# Shaping a nanobody against a nuclear transport factor 2 family protein

A helical tryptophan, flanked by a glutamine, was the landmark of this site on a nuclear transport factor 2 family protein from Bacteroidota. The binder was a nanobody of 122 residues. All structures and binding effects described here came from a prediction model, and none from the bench.

Target: MTDNEIKEQLDGMLTMVHNGEILEAIDKYYHDELVTQEGVNGEPLVGGKKAYLEGYKEFLENMSRVTTFKGTPGLTGVNVSTIGWELDFDNKLPQWGTVNFNELAVQEWKDGKIYRETYFYKPE

Starting nanobody: QVQLQESGGGLVQAGGSLRLSCAVSGSLGILSVTGWYRQAPGKQREFVASIRSDGKINYRDSVKGRFTISRDNAKNTVYLQMNSLKPEDTAVYYCNAAELRIHNYEWLYEYWGQGTQVTVSS

Modelled complex:
């Protein structure tokens, strides 16, 4: 995919996420064979989009309020993109309080979809 | 791989003080929290206090002003200083830690100690 084609897909995805359609955005824009990884030292999760969606659904169901995802697109290139995410939520467990943190997602595209995504957390 | 070991429980008279310690072996992720729960006989386990990796502290309302949670990073240990103890504080106190891994298939990892008894006599 070209830089401009990826920007268009990301704009569509971010519109859905900002409207609260997080699971729907993952289903539409992520590759069936999705691979995700937390940082450079995390074990790659190769269970695909279906397993990722099931885990994410469980996460969202355990929140006391609607989770807010604010995504800012970063650099894009041929088959590569980045998004800066700010997440804001209250889970149902009392030890956490309100959680707000930032992460960088780095994406690789295949077959017009996000095939690989790696996450990097910003220290607080 | 993370293990939690409590110490510092015991018998104390009302109005007295105790300090609980929770030694953490292993490393917790950057989105993590460590703290204390307690369970009295015949009651539900209840939240007492927590300290997040970013330093944010939370207390159960009934212990605010009496209990202080703190962390010593050099010893990888979390403390609960309990002052002005009341008979109602009698319980088994459990160290708890949790990690958020929101992009994993399991979004939350939890760890528990075996508990330490605190008994406050009238």

Numbering runs sequentially along each chain, without an antibody scheme. At the start, the target's Q95 and W96 were surrounded by binder residues from the framework and all the CDR loops. CDR3 also reached the target's F59, F89 and F101, and its H103 hydrogen-bonded to the target's Y52 and E103. Each mutant carried swaps in the binder and was compared with the baseline, the best design up to that point.

## N96->Y and Y105->P

The N96->Y and Y105->P mutations were predicted to spare affinity. In CDR3, Y96 turned a glancing contact with the target's Q95 into packing and a hydrogen bond. Y105 had lain against the target's L45, G47, A51 and Y52 and bonded to the G47 backbone, whereas proline kept only A51. Binder residues A98, L100 and L108 also lost contacts. Gains and losses may have cancelled, and neither swap was kept.

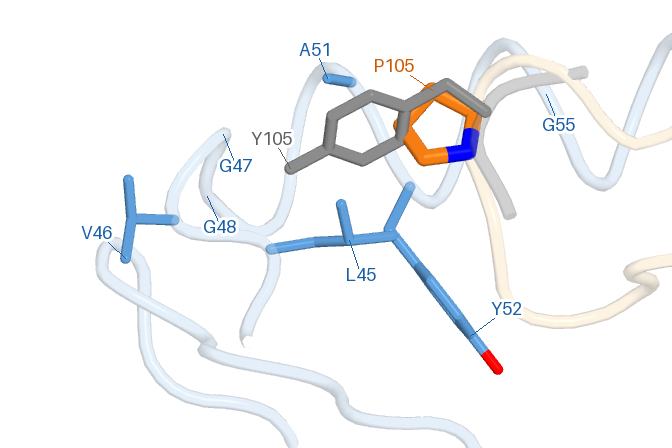
Y105->P near target L45, G47, A51 and Y52, with the old side chain gray, the new one orange and the target's residues blue. Here and below, any dashes link polar atoms that lie close in one sampled model; the discussion ignores those that don't recur across predictions.

## I102->P

The I102->P mutant was expected to bind about as avidly as the baseline. Isoleucine at this CDR3 position touched the target's F59 and F101, while the compact proline ring touched F59 alone. The contact with F101 thus seemed dispensable here. The starting design remained the baseline.

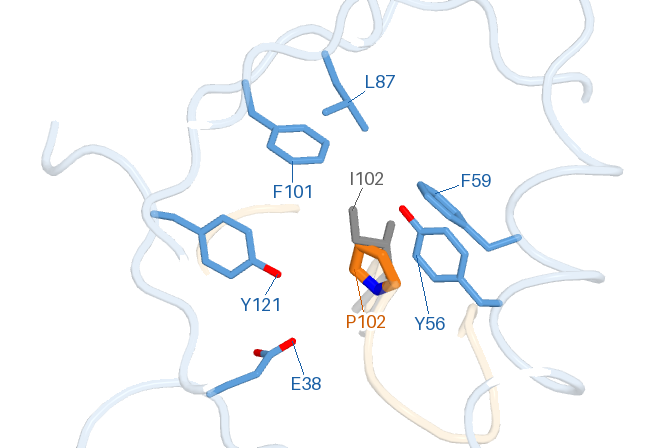
I102->P beside target Y56, F59 and F101.

## V33->H and W107->I

For predicted binding, V33->H with W107->I was severely harmful. V33 in CDR1 had nestled against the target's Q95 and W96, and W107 in CDR3 had spanned its E58, F59, N62, M63 and N91. The mutant could not be placed on the target with confidence and was dropped. Histidine may have crowded a small space, or isoleucine may have covered too little of a broad one.

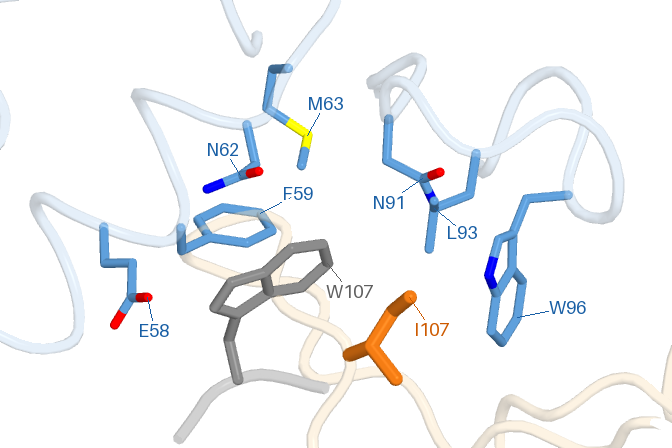
W107->I near target E58, F59, N62 and N91, with the mutant laid onto the earlier design's pose.

## Y105->W and L108->I

Given Y105->W and L108->I, the model expected greatly diminished binding. In CDR3, Y105 had occupied the patch around the target's G47, and L108 had met the target's L93 and W96. No reliable binding position emerged afterwards. A larger ring or a branch nearer the backbone could each have spoiled the fit, and both swaps were discarded.

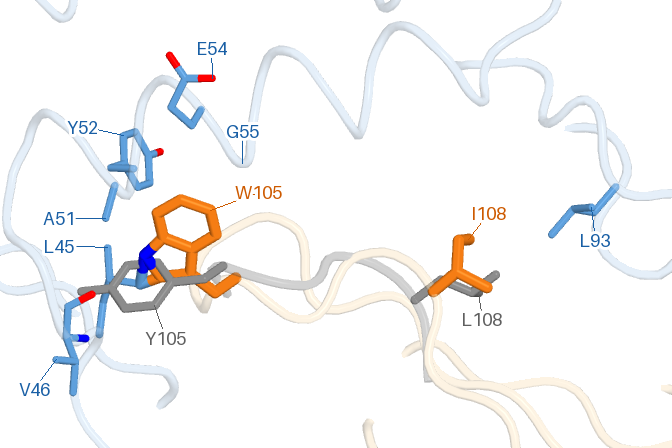
Y105->W and L108->I with target L45, A51, Y52 and L93.

## S32->N and N104->H

Relative to the baseline, S32->N with N104->H lowered predicted affinity. CDR1 position 32 only grazed the target's W96 before and after, and H104 in CDR3 retained the asparagine's contact with target L45. The binder's H103 gained a hydrogen bond to target Y119 and its W107 reached target L93, but its Y105 left target Y52. These shifts offered no clear explanation, and the baseline stood.

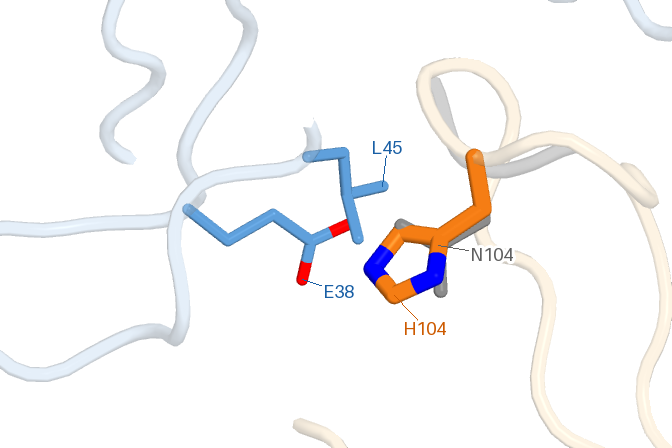
N104->H next to target E38 and L45.

## I102->M and N104->F

With I102->M and N104->F, modelled binding came out weaker. Methionine kept the target's F59 and F101 and extended to its L87. Phenylalanine left the target's L45 for E38, an acidic partner poorly suited to a greasy ring. The binder's Y105 lost its hold on target G47 and Y52, and its L108 lost target L93, which W107 picked up. The added bulk may have shifted CDR3, and the pair was rejected.

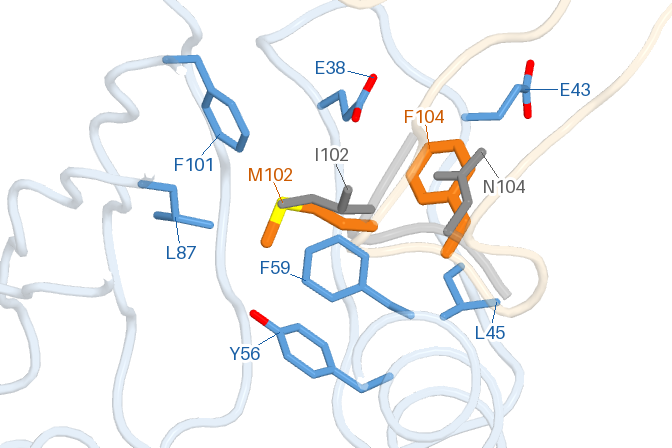
I102->M and N104->F among target E38, L45, F59, L87 and F101.

## L100->M

The L100->M mutation boosted predicted affinity. Leucine in CDR3 had contacted the target's F89, W96 and V99, and methionine kept F89 and W96. The gain therefore did not come from additional partners. A flexible, unbranched chain with a polarizable sulfur plausibly settled better against those aromatic rings. This mutant became the baseline.

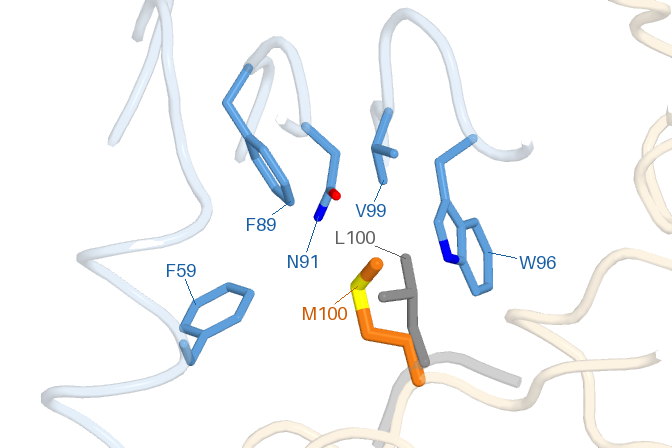
L100->M amid target F59, F89, W96 and V99.

## V33->N

The V33->N mutant was predicted to bind less avidly than the baseline. Asparagine stayed against the target's W96 but traded valine's packing with Q95 for a hydrogen bond to its backbone. The binder's L31, F47 and S50 also lost packing with target Y121, P94 and Q95, respectively. The new bond apparently could not repay the cost of putting a polar group in a snug nonpolar spot, so valine stayed.

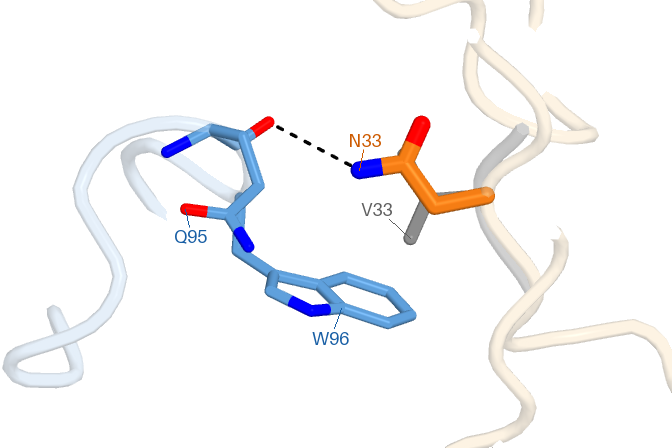
V33->N against target Q95 and W96.

## E99->F and R101->E

In the model, E99->F with R101->E was harmful to binding. Both CDR3 positions remained peripheral, with 99 brushing the target's W96 and 101 its E38, although the binder's W107 picked up target M63. Replacing a positive charge with a negative one near E38 may have introduced repulsion, but its effect could not be separated from that of the phenylalanine. Neither was retained.

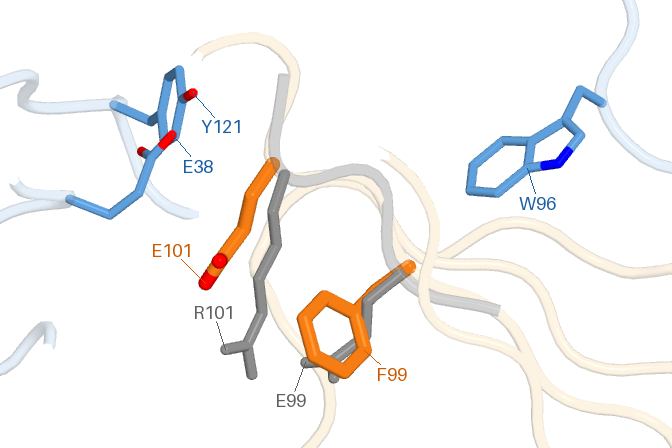
R101->E and E99->F with target E38, W96 and Y121.

## I30->S and I102->P

Given I30->S and I102->P, the model expected improved binding. In CDR1, serine only skimmed the target's Y121 and K122, where isoleucine had pressed against Y121. Proline again kept target F59 and gave up F101. The binder's H103 gained packing with target E38 and Y56, and its Y105 bonded to target E54, while N104 and Y105 left target L45.

Proline alone had made little difference on the starting design, which hinted at a role for serine or the combination, though M100 was now present too. Both swaps entered the baseline.

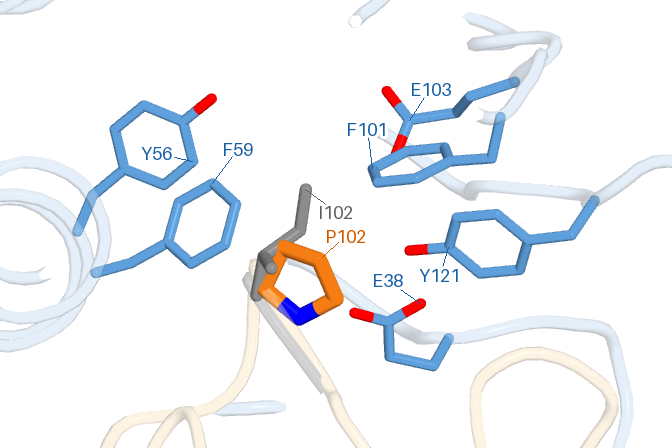
I102->P near target E38, Y56, F59 and F101.

## R52->L

Compared with that baseline, R52->L raised predicted affinity. Arginine in CDR2 had rested on the target's W96 and hydrogen-bonded to the backbone of W96 and T98. Leucine kept only the packing. A likely reading was that it covered the tryptophan without the cost of stripping water from a charged group or immobilizing a long chain. L52 was carried forward.

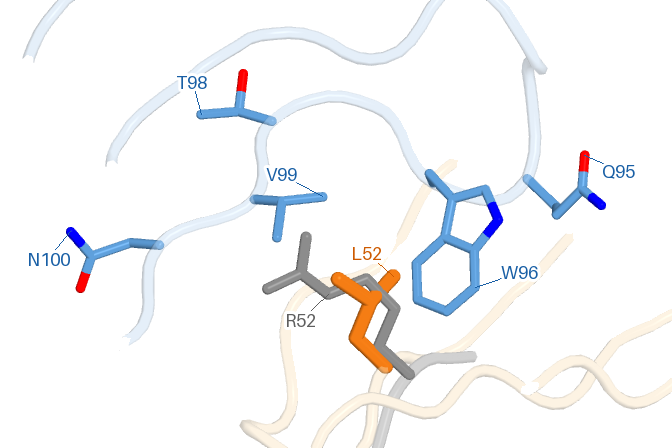
R52->L by target W96 and T98.

## D54->Q and W107->Y

With D54->Q and W107->Y, predicted binding came out weaker. CDR2 position 54 stayed at the fringe of the target's N100 and E124. Tyrosine at 107 kept target E58, F59 and N62 and added a hydrogen bond to N91, but lost L93. The binder's Y105 also bonded to the backbone of target V46. The smaller ring may have sacrificed useful nonpolar surface, although glutamine could have contributed. The baseline was unchanged.

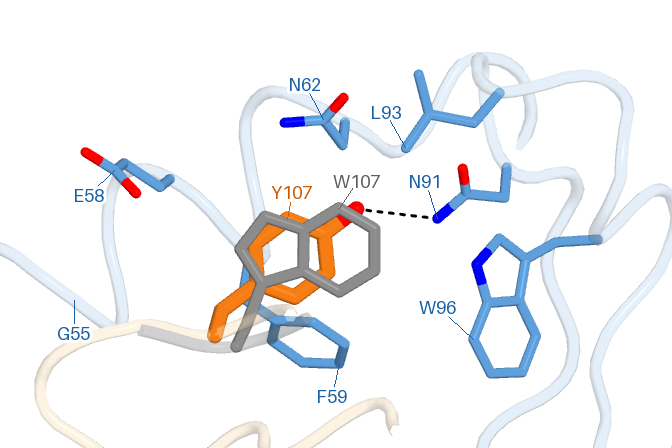
W107->Y with target E58, F59, N62, N91 and L93.

## P102->V and N104->S

The P102->V and N104->S mutations compromised predicted affinity. Valine touched the target's F59 just as proline had. Serine lost the asparagine's contact with target L45 and lay only loosely near E38 and G55. Either that loss or a CDR3 loop freed from proline's constraint might have been responsible, and both swaps were set aside.

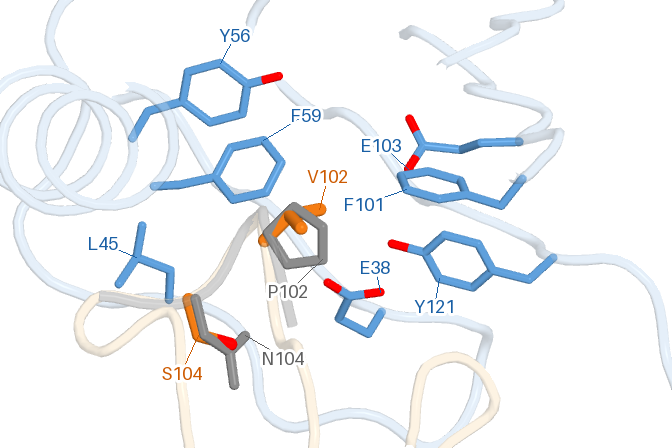
P102->V and N104->S near target E38, L45 and F59.

## Y105->L

The Y105->L mutant was expected to bind much as the baseline did. Tyrosine's packing with target L45, A51 and Y52 and its bond to the G47 backbone gave way to faint contacts with L45, A51, E54 and G55. Despite its many partners, the tyrosine seemed to add little net benefit, in keeping with the earlier proline mutant. Leucine offered no advantage and was not adopted.

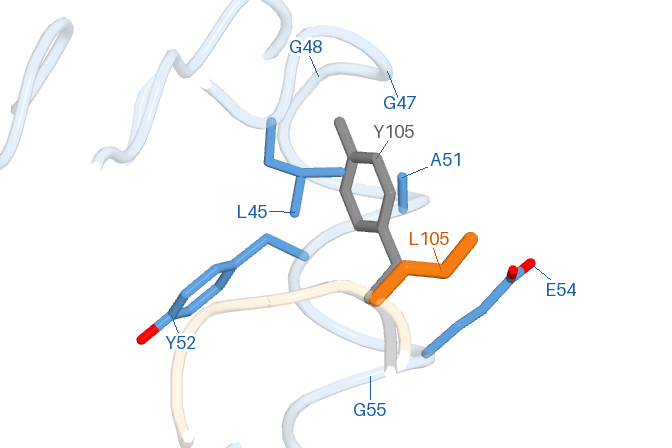
Y105->L beside target L45, G47, A51 and Y52.

## S30->L and A98->L

For modelled binding, S30->L with A98->L was harmful. L30 met the target's Y121 and P123 more firmly than serine had, and L98 in CDR3 added target Q95 to alanine's contact with W96. The binder's N96 and Y105 gained contacts too, but its M100, W107 and L108 lost target V99, L93 and W96, respectively. The extra bulk may have displaced better-placed neighbors, and the mutant was dropped.

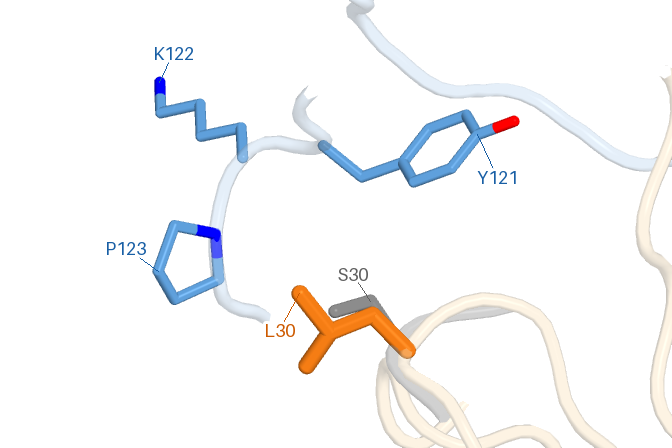
S30->L next to target Y121, K122 and P123.

## S32->N

Given S32->N alone, the model expected essentially unaltered binding. Like serine, asparagine merely brushed the target's W96, while the binder's S30 settled against target Y121. This pointed to N104->H as the likelier cause of the earlier pair's decline, although the baseline had changed since then. S32 stayed.

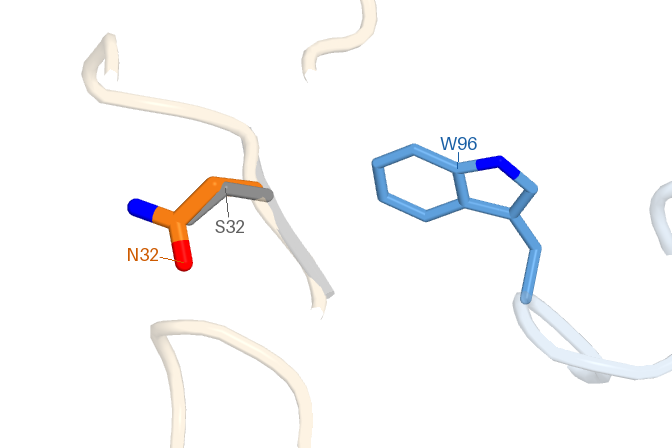
S32->N near target W96.

## L31->F and Y105->L

Against the baseline, L31->F with Y105->L sharply lowered predicted affinity. L31 in CDR1 had sat against the target's F101 and Y121, but phenylalanine found no stable partner. L105 again made only faint contacts. The binder's S32 and W107 gained target W96 as A98 lost it, and its P102 reached target F101. Because Y105->L alone had been tolerated on this baseline, the loss pointed to L31->F, alone or in combination, perhaps because the ring did not fit. Neither swap was kept.

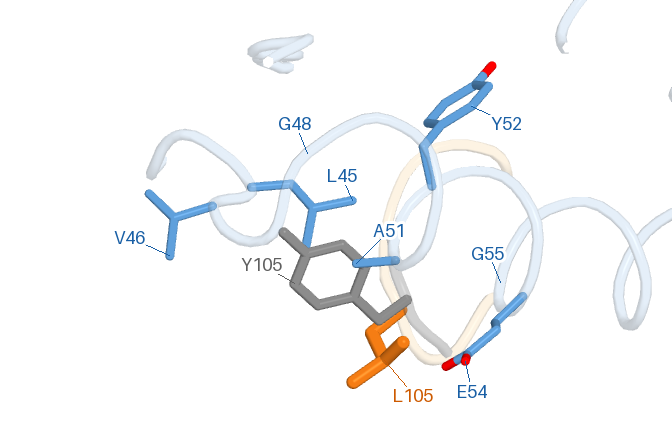
Y105->L with target L45, A51, Y52 and G55.

## The final design

The best design carried I30->S, R52->L, L100->M and I102->P. It was predicted to bind far better than the starting nanobody, with a confidently modelled interface.

Final nanobody: QVQLQESGGGLVQAGGSLRLSCAVSGSLGSLSVTGWYRQAPGKQREFVASILSDGKINYRDSVKGRFTISRDNAKNTVYLQMNSLKPEDTAVYYCNAAEMRPHNYEWLYEYWGQGTQVTVSS

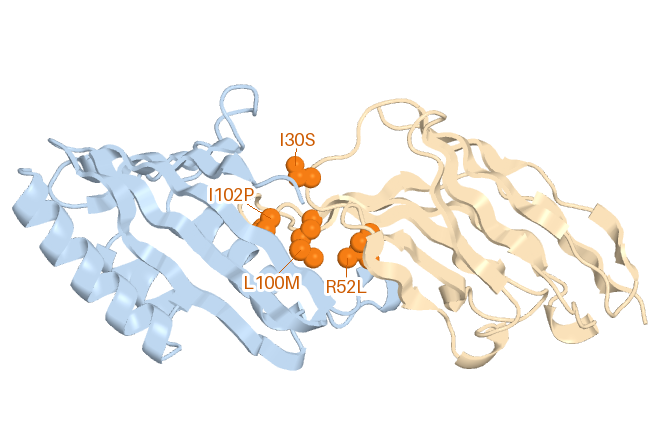
The whole final complex, with the target pale blue, the binder pale orange and the side chains that differ from the start as orange spheres.

## What this target wants from a binder

The predictions favored a close nonpolar fit around the target's W96, supplied by the binder's V33, L52, A98, M100 and L108. The clearest individual preferences were valine over asparagine at 33, leucine over arginine at 52 and methionine over leucine at 100. Polar groups had their place nearby: binder Y37, S50 and N58 hydrogen-bonded to target Q95, and binder H103 to target Y52 and E103, though none of these was varied.

Further out, the predictions favored leucine at binder position 31 against target F101 and Y121, and tryptophan at 107 across target E58, F59, N62 and L93. Paired swaps gave less certain support for serine at 30, proline at 102 and asparagine at 104. Position 105 tolerated a smaller side chain, and 32 accepted either serine or asparagine.

Changes to avoid included a polar residue at binder position 33 and, more tentatively, extra bulk at 31, 98, 104 or 105, a smaller residue at 107 and an acid at 101. New hydrogen bonds and extra contacts were poor guides by themselves, since the predictions favored side chains that fitted without disturbing their neighbors.